The target is a CYTH domain-containing protein from Archaea: MKLERKSIDINVNLTFKDFKFSDEVLLRGTFKPTKELTKIQYEHFLDILTYHLISINERKIRFQFRLVMRPDIGEINFDGECILESPEQNKIEFLMQNTPQPLRNIVDTYILKNSYYHAESFAKKENFPFLPVKELLIKFGIK

The starting design is a minibinder of 90 residues: NEDEEEMEVTLTLDPDGNLTEKIRPKKGSVSSAFLRQFLSIVEFLKKILKKILKILKKAGKKPIIKNKFVMKKNAAKNSYNINIKIEIFN

Here is the predicted structure of the unmutated complex.
């Protein structure tokens, strides 16, 4: 009588909300952005600073976004935060500590998408030409 | 619904280490980002199943290990649902 069946069930629901940005800086380079925006090389850097549990189902993610526009056209930097809502916060913490790559890819994708839209909005406010975000997302395979 | 993406895989690992992978097609296309995310998790799950098999074989068992993984994304809600079920038959 050795019919043994063990089952492990993992159900993780992730919702991202309440994106907030602050401390926006535009560093203008020596070359002016021109009508040939598609020739500008965009390189982003995302640094996730903290994952703070703020309630039983909510974790606050704080991050820094830096966008370099080459050659020497400019740089946009800002801080950001958002809320990751999930009833399985202990499973999220375990995954991030032990095998972070799949979850990190999801988190990075949402943060990058929202950060690029904010960068576009900020650039427009500063009268700084910026490639439409939809085109940038296609180039980076984020869409 | 254009805001929803879904994919499913079933993995079966037998005692001899043979892995069967069946990905259920979804109507319409999924984005390249979603596909990369899905496949990344599939590769992670394969490694987990093989580790489980190795541990159980060292304990003298000959298990069949099955996994069902479903991933859903709703862009309008900025949400993901990840369901993973692993069954071990000794």
């Amino acid at each position: 009588m050795k019919l043994e069946r063990k089952s492990i069930d993992i159900n993780v629901n992730l919702t991202f909300k309440d994106f907030k940005f602050s401390d926006e800086v535009l560093l203008r380079g020596t070359f002016k952005p021109t009508k040939e925006l598609t020739k500008i090389q965009y390189e982003h850097f995302l640094d996730i600073l903290t994952y703070h549990l703020i309630s039983i189902n909510e974790r606050k993610i704080r991050f820094q976004f830096r966008l370099v526009m080459r050659p020497d056209i400019g740089e946009i930097n800002f801080d950001g935060e958002c809320i990751l809502e999930s009833p399985e916060q202990n499973k999220i913490e375990f995954l991030m500590q032990n095998t972070p790559q799949p979850l990190r890819n999801i988190v990075d994708t949402y943060i990058l998408k929202n950060s690029y839209y904010h960068a576009e909005s900020f650039a427009k406010k500063e009268n700084f030409p910026f490639l439409p975000v939809k085109e940038l997302l296609i180039k980076f395979g984020i869409k | 619904n254009e805001d929803e993406e879904e994919m499913e895989v079933t993995l079966t690992l037998d005692p001899d280490g043979n892995l069967t992978e069946k990905i259920r097609p979804k109507k319409g296309s999924v984005s390249s980002a979603f596909l990369r995310q899905f496949l990344s998790i599939v590769e992670f799950l394969k490694k987990i199943l093989k580790k489980i098999l190795k541990i159980l074989k060292k304990a003298g068992k000959k298990p069949i290990i099955k996994n069902k993984f479903v991933m859903k994304k709703n862009a309008a809600k900025n949400s993901y649902n990840i369901n993973i079920k692993i069954e071990i038959f000794n």

The site has two parts. One is an exposed strand edge of the target, where the binder's fourth strand and tail, from N78 to N90, make backbone hydrogen bonds with target F16, L14, V12, I10, I8, K6 and E4. The other is a largely helical surface beside it, including target T99, P102, I106 and T109, which meets Q37, I41 and F44 of the binder's first helix. Every structure and outcome here is computed, and none is measured. Each swap is made in the binder, and each design is compared with the running best.

In what direction, if any, would I41F together with S79A move predicted binding?

Result: Upward. In the first helix, binder I41 rests on target P102, and the larger phenylalanine reaches target I106 as well. On the fourth strand, binder S79 lies against target T15, while alanine only grazes target L14, T15 and Y110. Better coverage of a nonpolar patch is a plausible reason, though this design alone cannot divide the credit. Both swaps enter the running best.

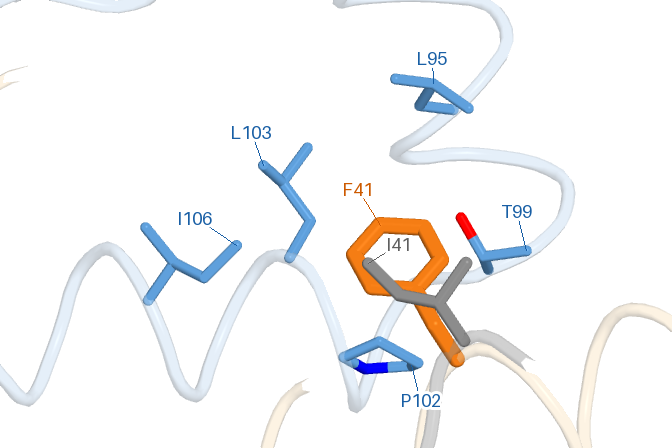
The I41F swap near target T99, P102 and I106, with the old side chain in gray, the new one in orange and target residues in blue. Each close-up shows one of several predicted models, with close polar atoms joined by dashes; the text goes by what most predictions agree on, which may be fewer bonds.

How does I86F look for modelled binding?

Result: Unremarkable, with predicted binding about the same. This fourth-strand position keeps its backbone pairing with target I8 and adds a hydrogen bond from its backbone to target S7. Neither bond involves the ring, which may be why the extra bulk earns nothing. The running best keeps I86.

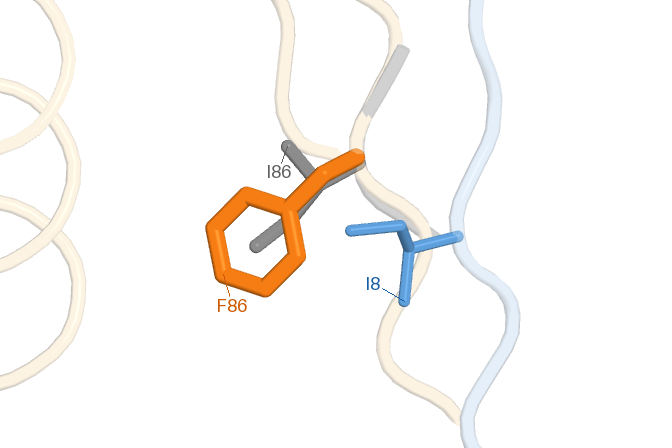
The I86F swap beside target I8.

Would I48Q with I88A be expected to compromise the binder's hold on the target?

Result: Yes, the predicted hold weakens. Binder I48, in the first helix, has no stable contact with the target, and glutamine merely brushes target T99. On the fourth strand, A88 pairs with target K6 as I88 does, but binder N90 loses its backbone bond to target E4. The strand end may loosen, or a polar residue may disturb the helix's packing. Neither swap is kept.

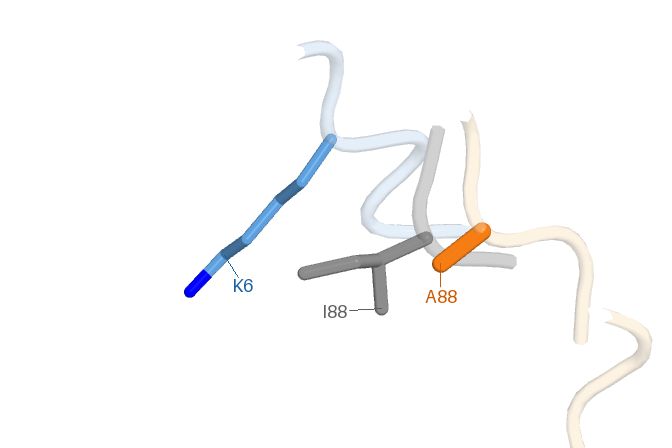
The I88A swap beside target K6.

Can you tell me whether S32K improves the predicted affinity?

Result: No, predicted affinity drops. Serine and lysine at this first-helix position both make only glancing contact with target G141. The long, positively charged side chain finds no new partner, and the contacts do not explain the loss. S32 stays.

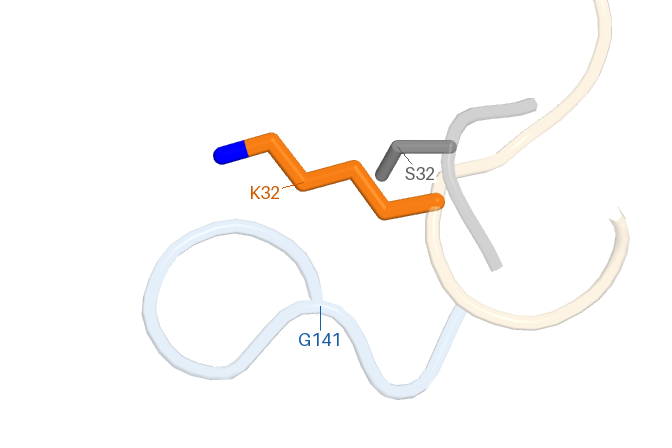
The S32K swap near target G141.

Is computed binding gained or reduced with M71F?

Result: Gained, in the prediction. From the binder's third strand, methionine hardly reaches target I106, whereas phenylalanine settles against it. Elsewhere, binder N81 gains a hydrogen bond to the backbone of target V12 and binder I82 meets target L95, while binder Y80 comes off target L14. A rigid ring probably fills the space beside the target's isoleucine better than a flexible chain does. F71 joins the running best.

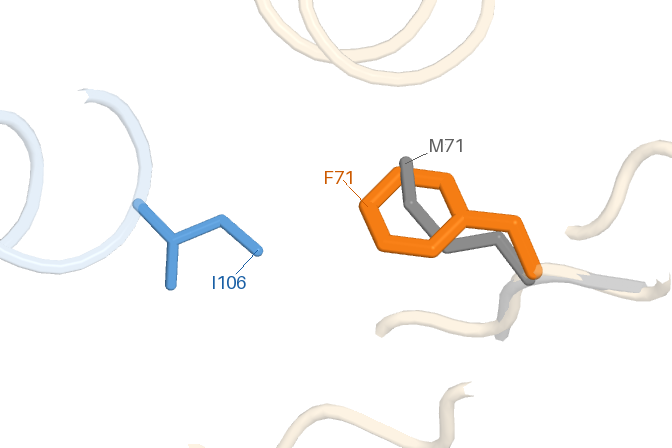
The M71F swap beside target I106.

Which way, if any, would A33S shift predicted binding?

Result: Neither way; the prediction stays about level. Binder A33, in the first helix, skims target G141 and I142, and serine skims target T109 and G141. So light a contact seems indifferent to an added hydroxyl. The running best keeps A33.

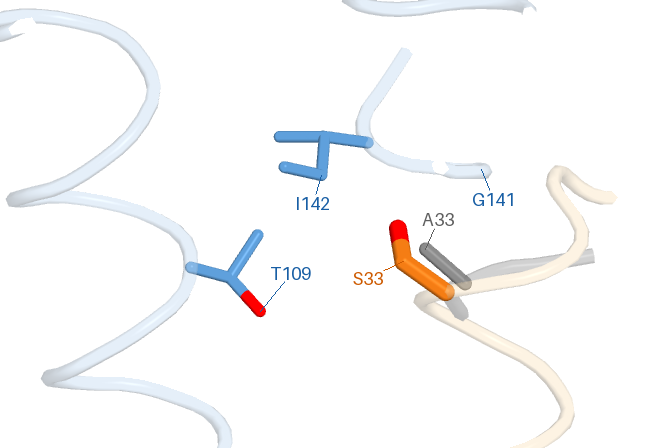
The A33S swap with target T109, G141 and I142.

How do N81Q and I86N, both on the fourth strand, look for modelled binding?

Result: Poor; predicted binding deteriorates. Binder N81 hydrogen-bonds to target N11, N13 and the backbone of V12, but glutamine, one methylene longer, only brushes target V12 and N13. Binder N86 keeps the backbone pairing with target I8. Other contacts rearrange: binder Q37 loses its bond to target T109, for instance, while binder N78 and N83 gain bonds to target Y110 and N11, respectively. The lost bonds at 81 are a likely cause, but asparagine at 86 is also a poorer strand former than isoleucine. Both swaps are set aside.

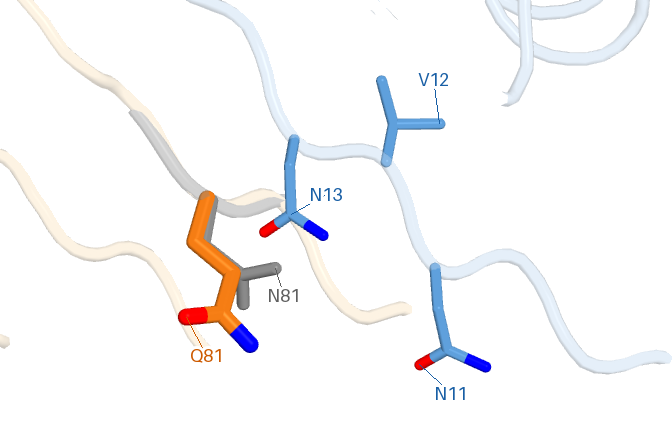
The N81Q swap with target N11, V12 and N13.

Would N90Y be likely to loosen the modelled hold?

Result: Unlikely; the predicted hold is much the same. The binder's last residue retains its backbone bond with target E4, and the tyrosine also lies against target E4 and K6. Added contact with flexible, charged side chains at a chain end may simply be worth little. N90 remains.

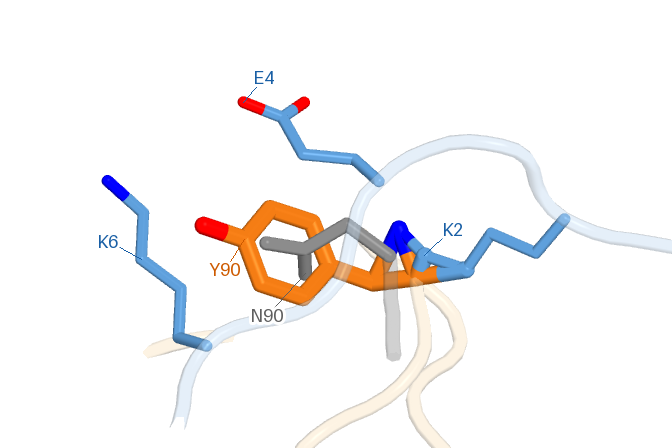
The N90Y swap with target K2, E4 and K6.

Could you say whether F41I together with A76K improves the computed affinity?

Result: No, computed affinity falls. Binder F41 now spans target T99, P102 and I106, and isoleucine keeps only P102. Binder F44 also loses target P100 and Q101, and binder N81 loses its bond to target V12. Position 76, in a binder loop, makes no lasting target contact as either alanine or lysine. Suspicion therefore falls on the missing ring, though the lysine cannot be cleared. Neither swap carries forward.

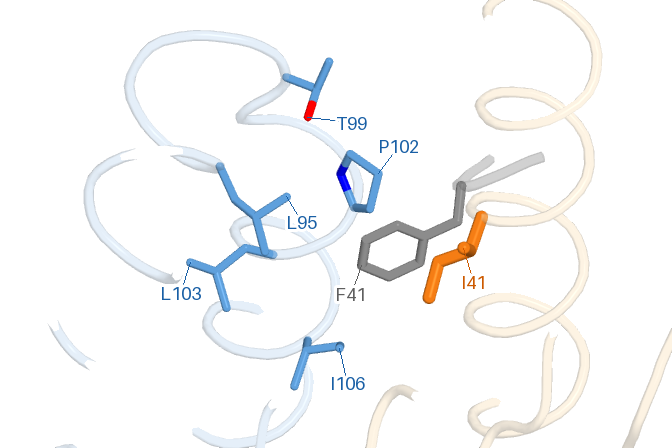
The F41I swap with target L95, T99, P102, L103 and I106.

Is predicted binding gained or reduced with F41L?

Result: Reduced, by the model's account. Leucine keeps the contact with target P102 but gives up target T99 and I106. Binder F44 also parts from target Q101, and binder I82 from target L95. Leucine is thoroughly hydrophobic, so this patch appears to need the reach and flat shape of the ring too. F41 stays.

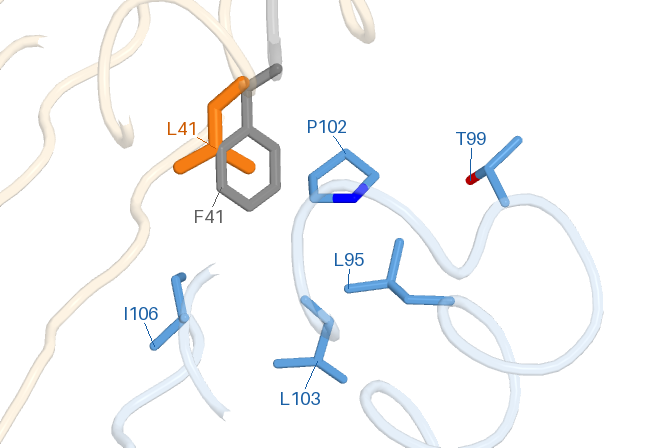
The F41L swap with target L95, T99, P102, L103 and I106.

In what direction, if any, would N78G move modelled binding?

Result: Upward, as predicted for the new complex. At the start of the fourth strand, binder N78 pairs with the backbone of target F16 and leans on target F16 and Y110. Glycine keeps only the backbone bond. Binder Y80 also loses target Y110, and binder S31 loses target K143, so the contacts do not account for the gain. Perhaps glycine's conformational freedom eases strain where the loop becomes strand. G78 goes into the running best.

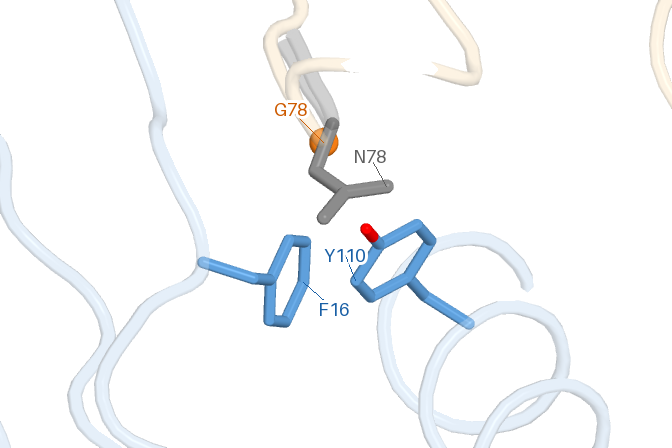
The N78G swap with target F16 and Y110.

How does the pair K61Y and Y80H look for predicted binding?

Result: Very poor; predicted binding deteriorates sharply. In the running best, binder Y80 pairs with the backbone of target L14 and sits against target F16 and I106, while binder K61 is in a loop without a regular target partner. After the swaps, the binder cannot be placed on the target reliably, so there are no new contacts to read. A smaller, more polar histidine may suit those nonpolar neighbours badly, but the loop swap could also contribute. Both are discarded.

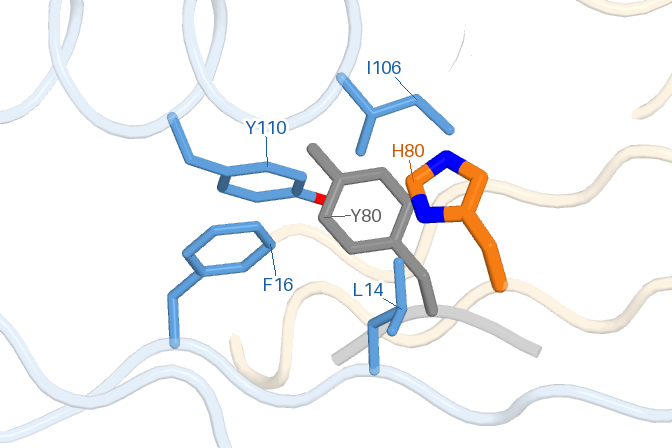
The Y80H swap with target L14, F16, I106 and Y110.

Would F41I on its own be expected to compromise the hold?

Result: Yes, and the predicted loss is large. Contact again shrinks from target T99, P102 and I106 to P102 alone. Binder Q37 stops resting on target N105, binder F44 leaves target Q101, and binder N81 loses its bond to target V12. With no second swap involved, the effect belongs to position 41, whose ring probably helps seat its neighbours as well as covering the patch. The running best keeps F41.

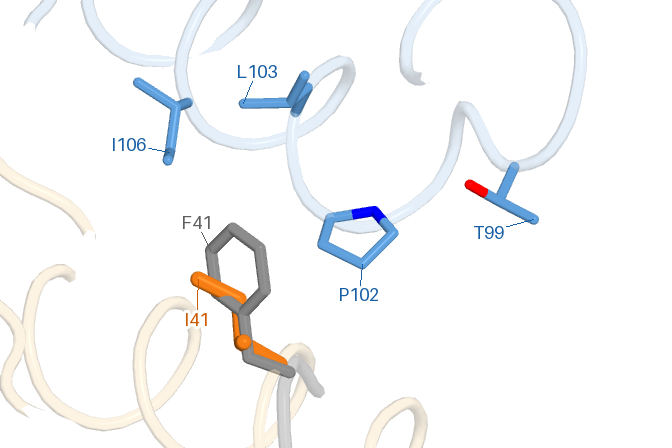
The F41I swap with target T99, P102, L103 and I106.

Would you tell me whether Q37E improves the modelled affinity?

Result: No, modelled affinity drops. Binder Q37, in the first helix, lies against target N105 and I106 and hydrogen-bonds to N105. Glutamate preserves the packing but loses the bond. It is nearly the same shape, yet its charged side chain cannot donate a hydrogen bond and is probably costly to place beside a nonpolar surface. New contacts from binder Y80 to target L14 and from binder N83 to target N11 do not make up the difference. Q37 stays.

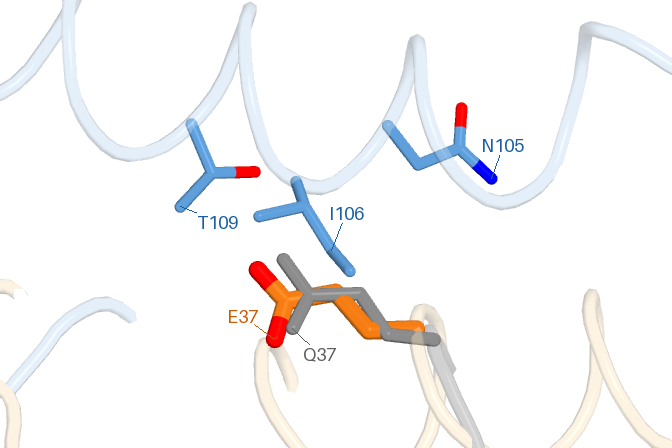
The Q37E swap with target N105, I106 and T109.

Is computed binding gained or reduced with I86F, now that the binder carries F71 and G78?

Result: Neither; computed binding is essentially unchanged. The backbone pairing with target I8 persists, although binder N81 loses its bond to target V12. Either hydrophobic side chain seems to serve at 86, and that particular bond from N81 appears dispensable. I86 is retained.

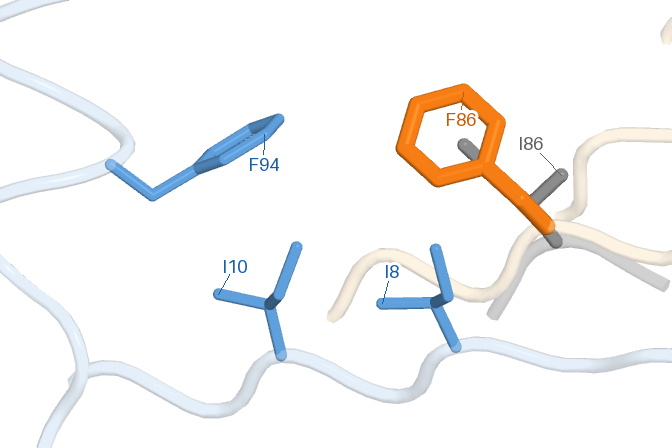
The I86F swap with target I8, I10 and F94.

Which way, if any, would K27R with I48V move predicted binding?

Result: Downward. Binder loop position 27 has no consistent target contact as lysine or arginine. Binder I48 just grazes target N98, and the shorter valine loses even that. Along the same helix, Q37 loses its bond and packing with target N105, and F41 loses target T99. Trimming residue 48 may alter how the helix sits, but the two swaps are not tested apart. Neither is kept.

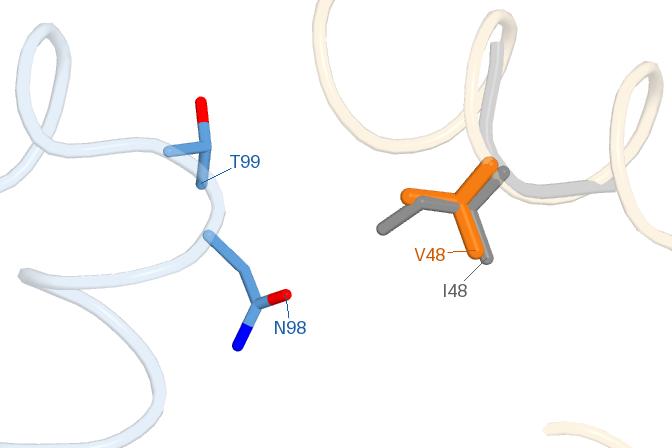
The I48V swap near target N98 and T99.

The best design overall carries I41F, M71F, N78G and S79A. It is predicted to bind far better than the start, and its interface is modelled with confidence.

Its sequence is: NEDEEEMEVTLTLDPDGNLTEKIRPKKGSVSSAFLRQFLSFVEFLKKILKKILKILKKAGKKPIIKNKFVFKKNAAKGAYNINIKIEIFN

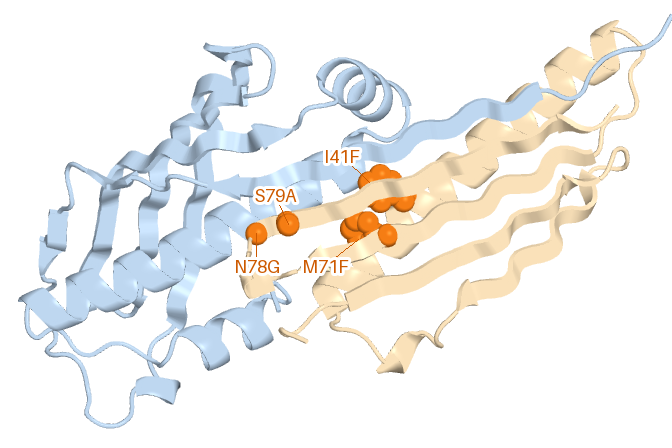
The whole final complex, with the target in pale blue, the binder in pale orange and the side chains that differ from the start as orange spheres.

So what does this target want from a binder? The predictions favor a strand paired along the target's edge, with binder positions 78, 80, 82, 84, 86 and 88 bonding to the backbone from target F16 to K6. On that strand they prefer glycine to asparagine at 78 and accept isoleucine or phenylalanine at 86. They also support keeping tyrosine at 80, against target F16 and I106, and asparagine at 81, bonded to target N11 and N13, although the evidence for both comes from paired swaps.

Beside the strand, they favor aromatic rings over the target surface from T99 to I106. Binder F41 is the clearest case, F71 adds packing against target I106, and F44 covers target T99 through P102. At the border of that patch, they prefer neutral glutamine at binder position 37, bonded to target N105.

The predictions argue against isoleucine or leucine at binder position 41, glutamate at 37 and lysine at 32. Less certainly, they discourage replacing binder I48 or I88. Serine at 33 and tyrosine at 90 bring no predicted benefit, so extra contact seems most useful on the nonpolar patch around target P102 and I106.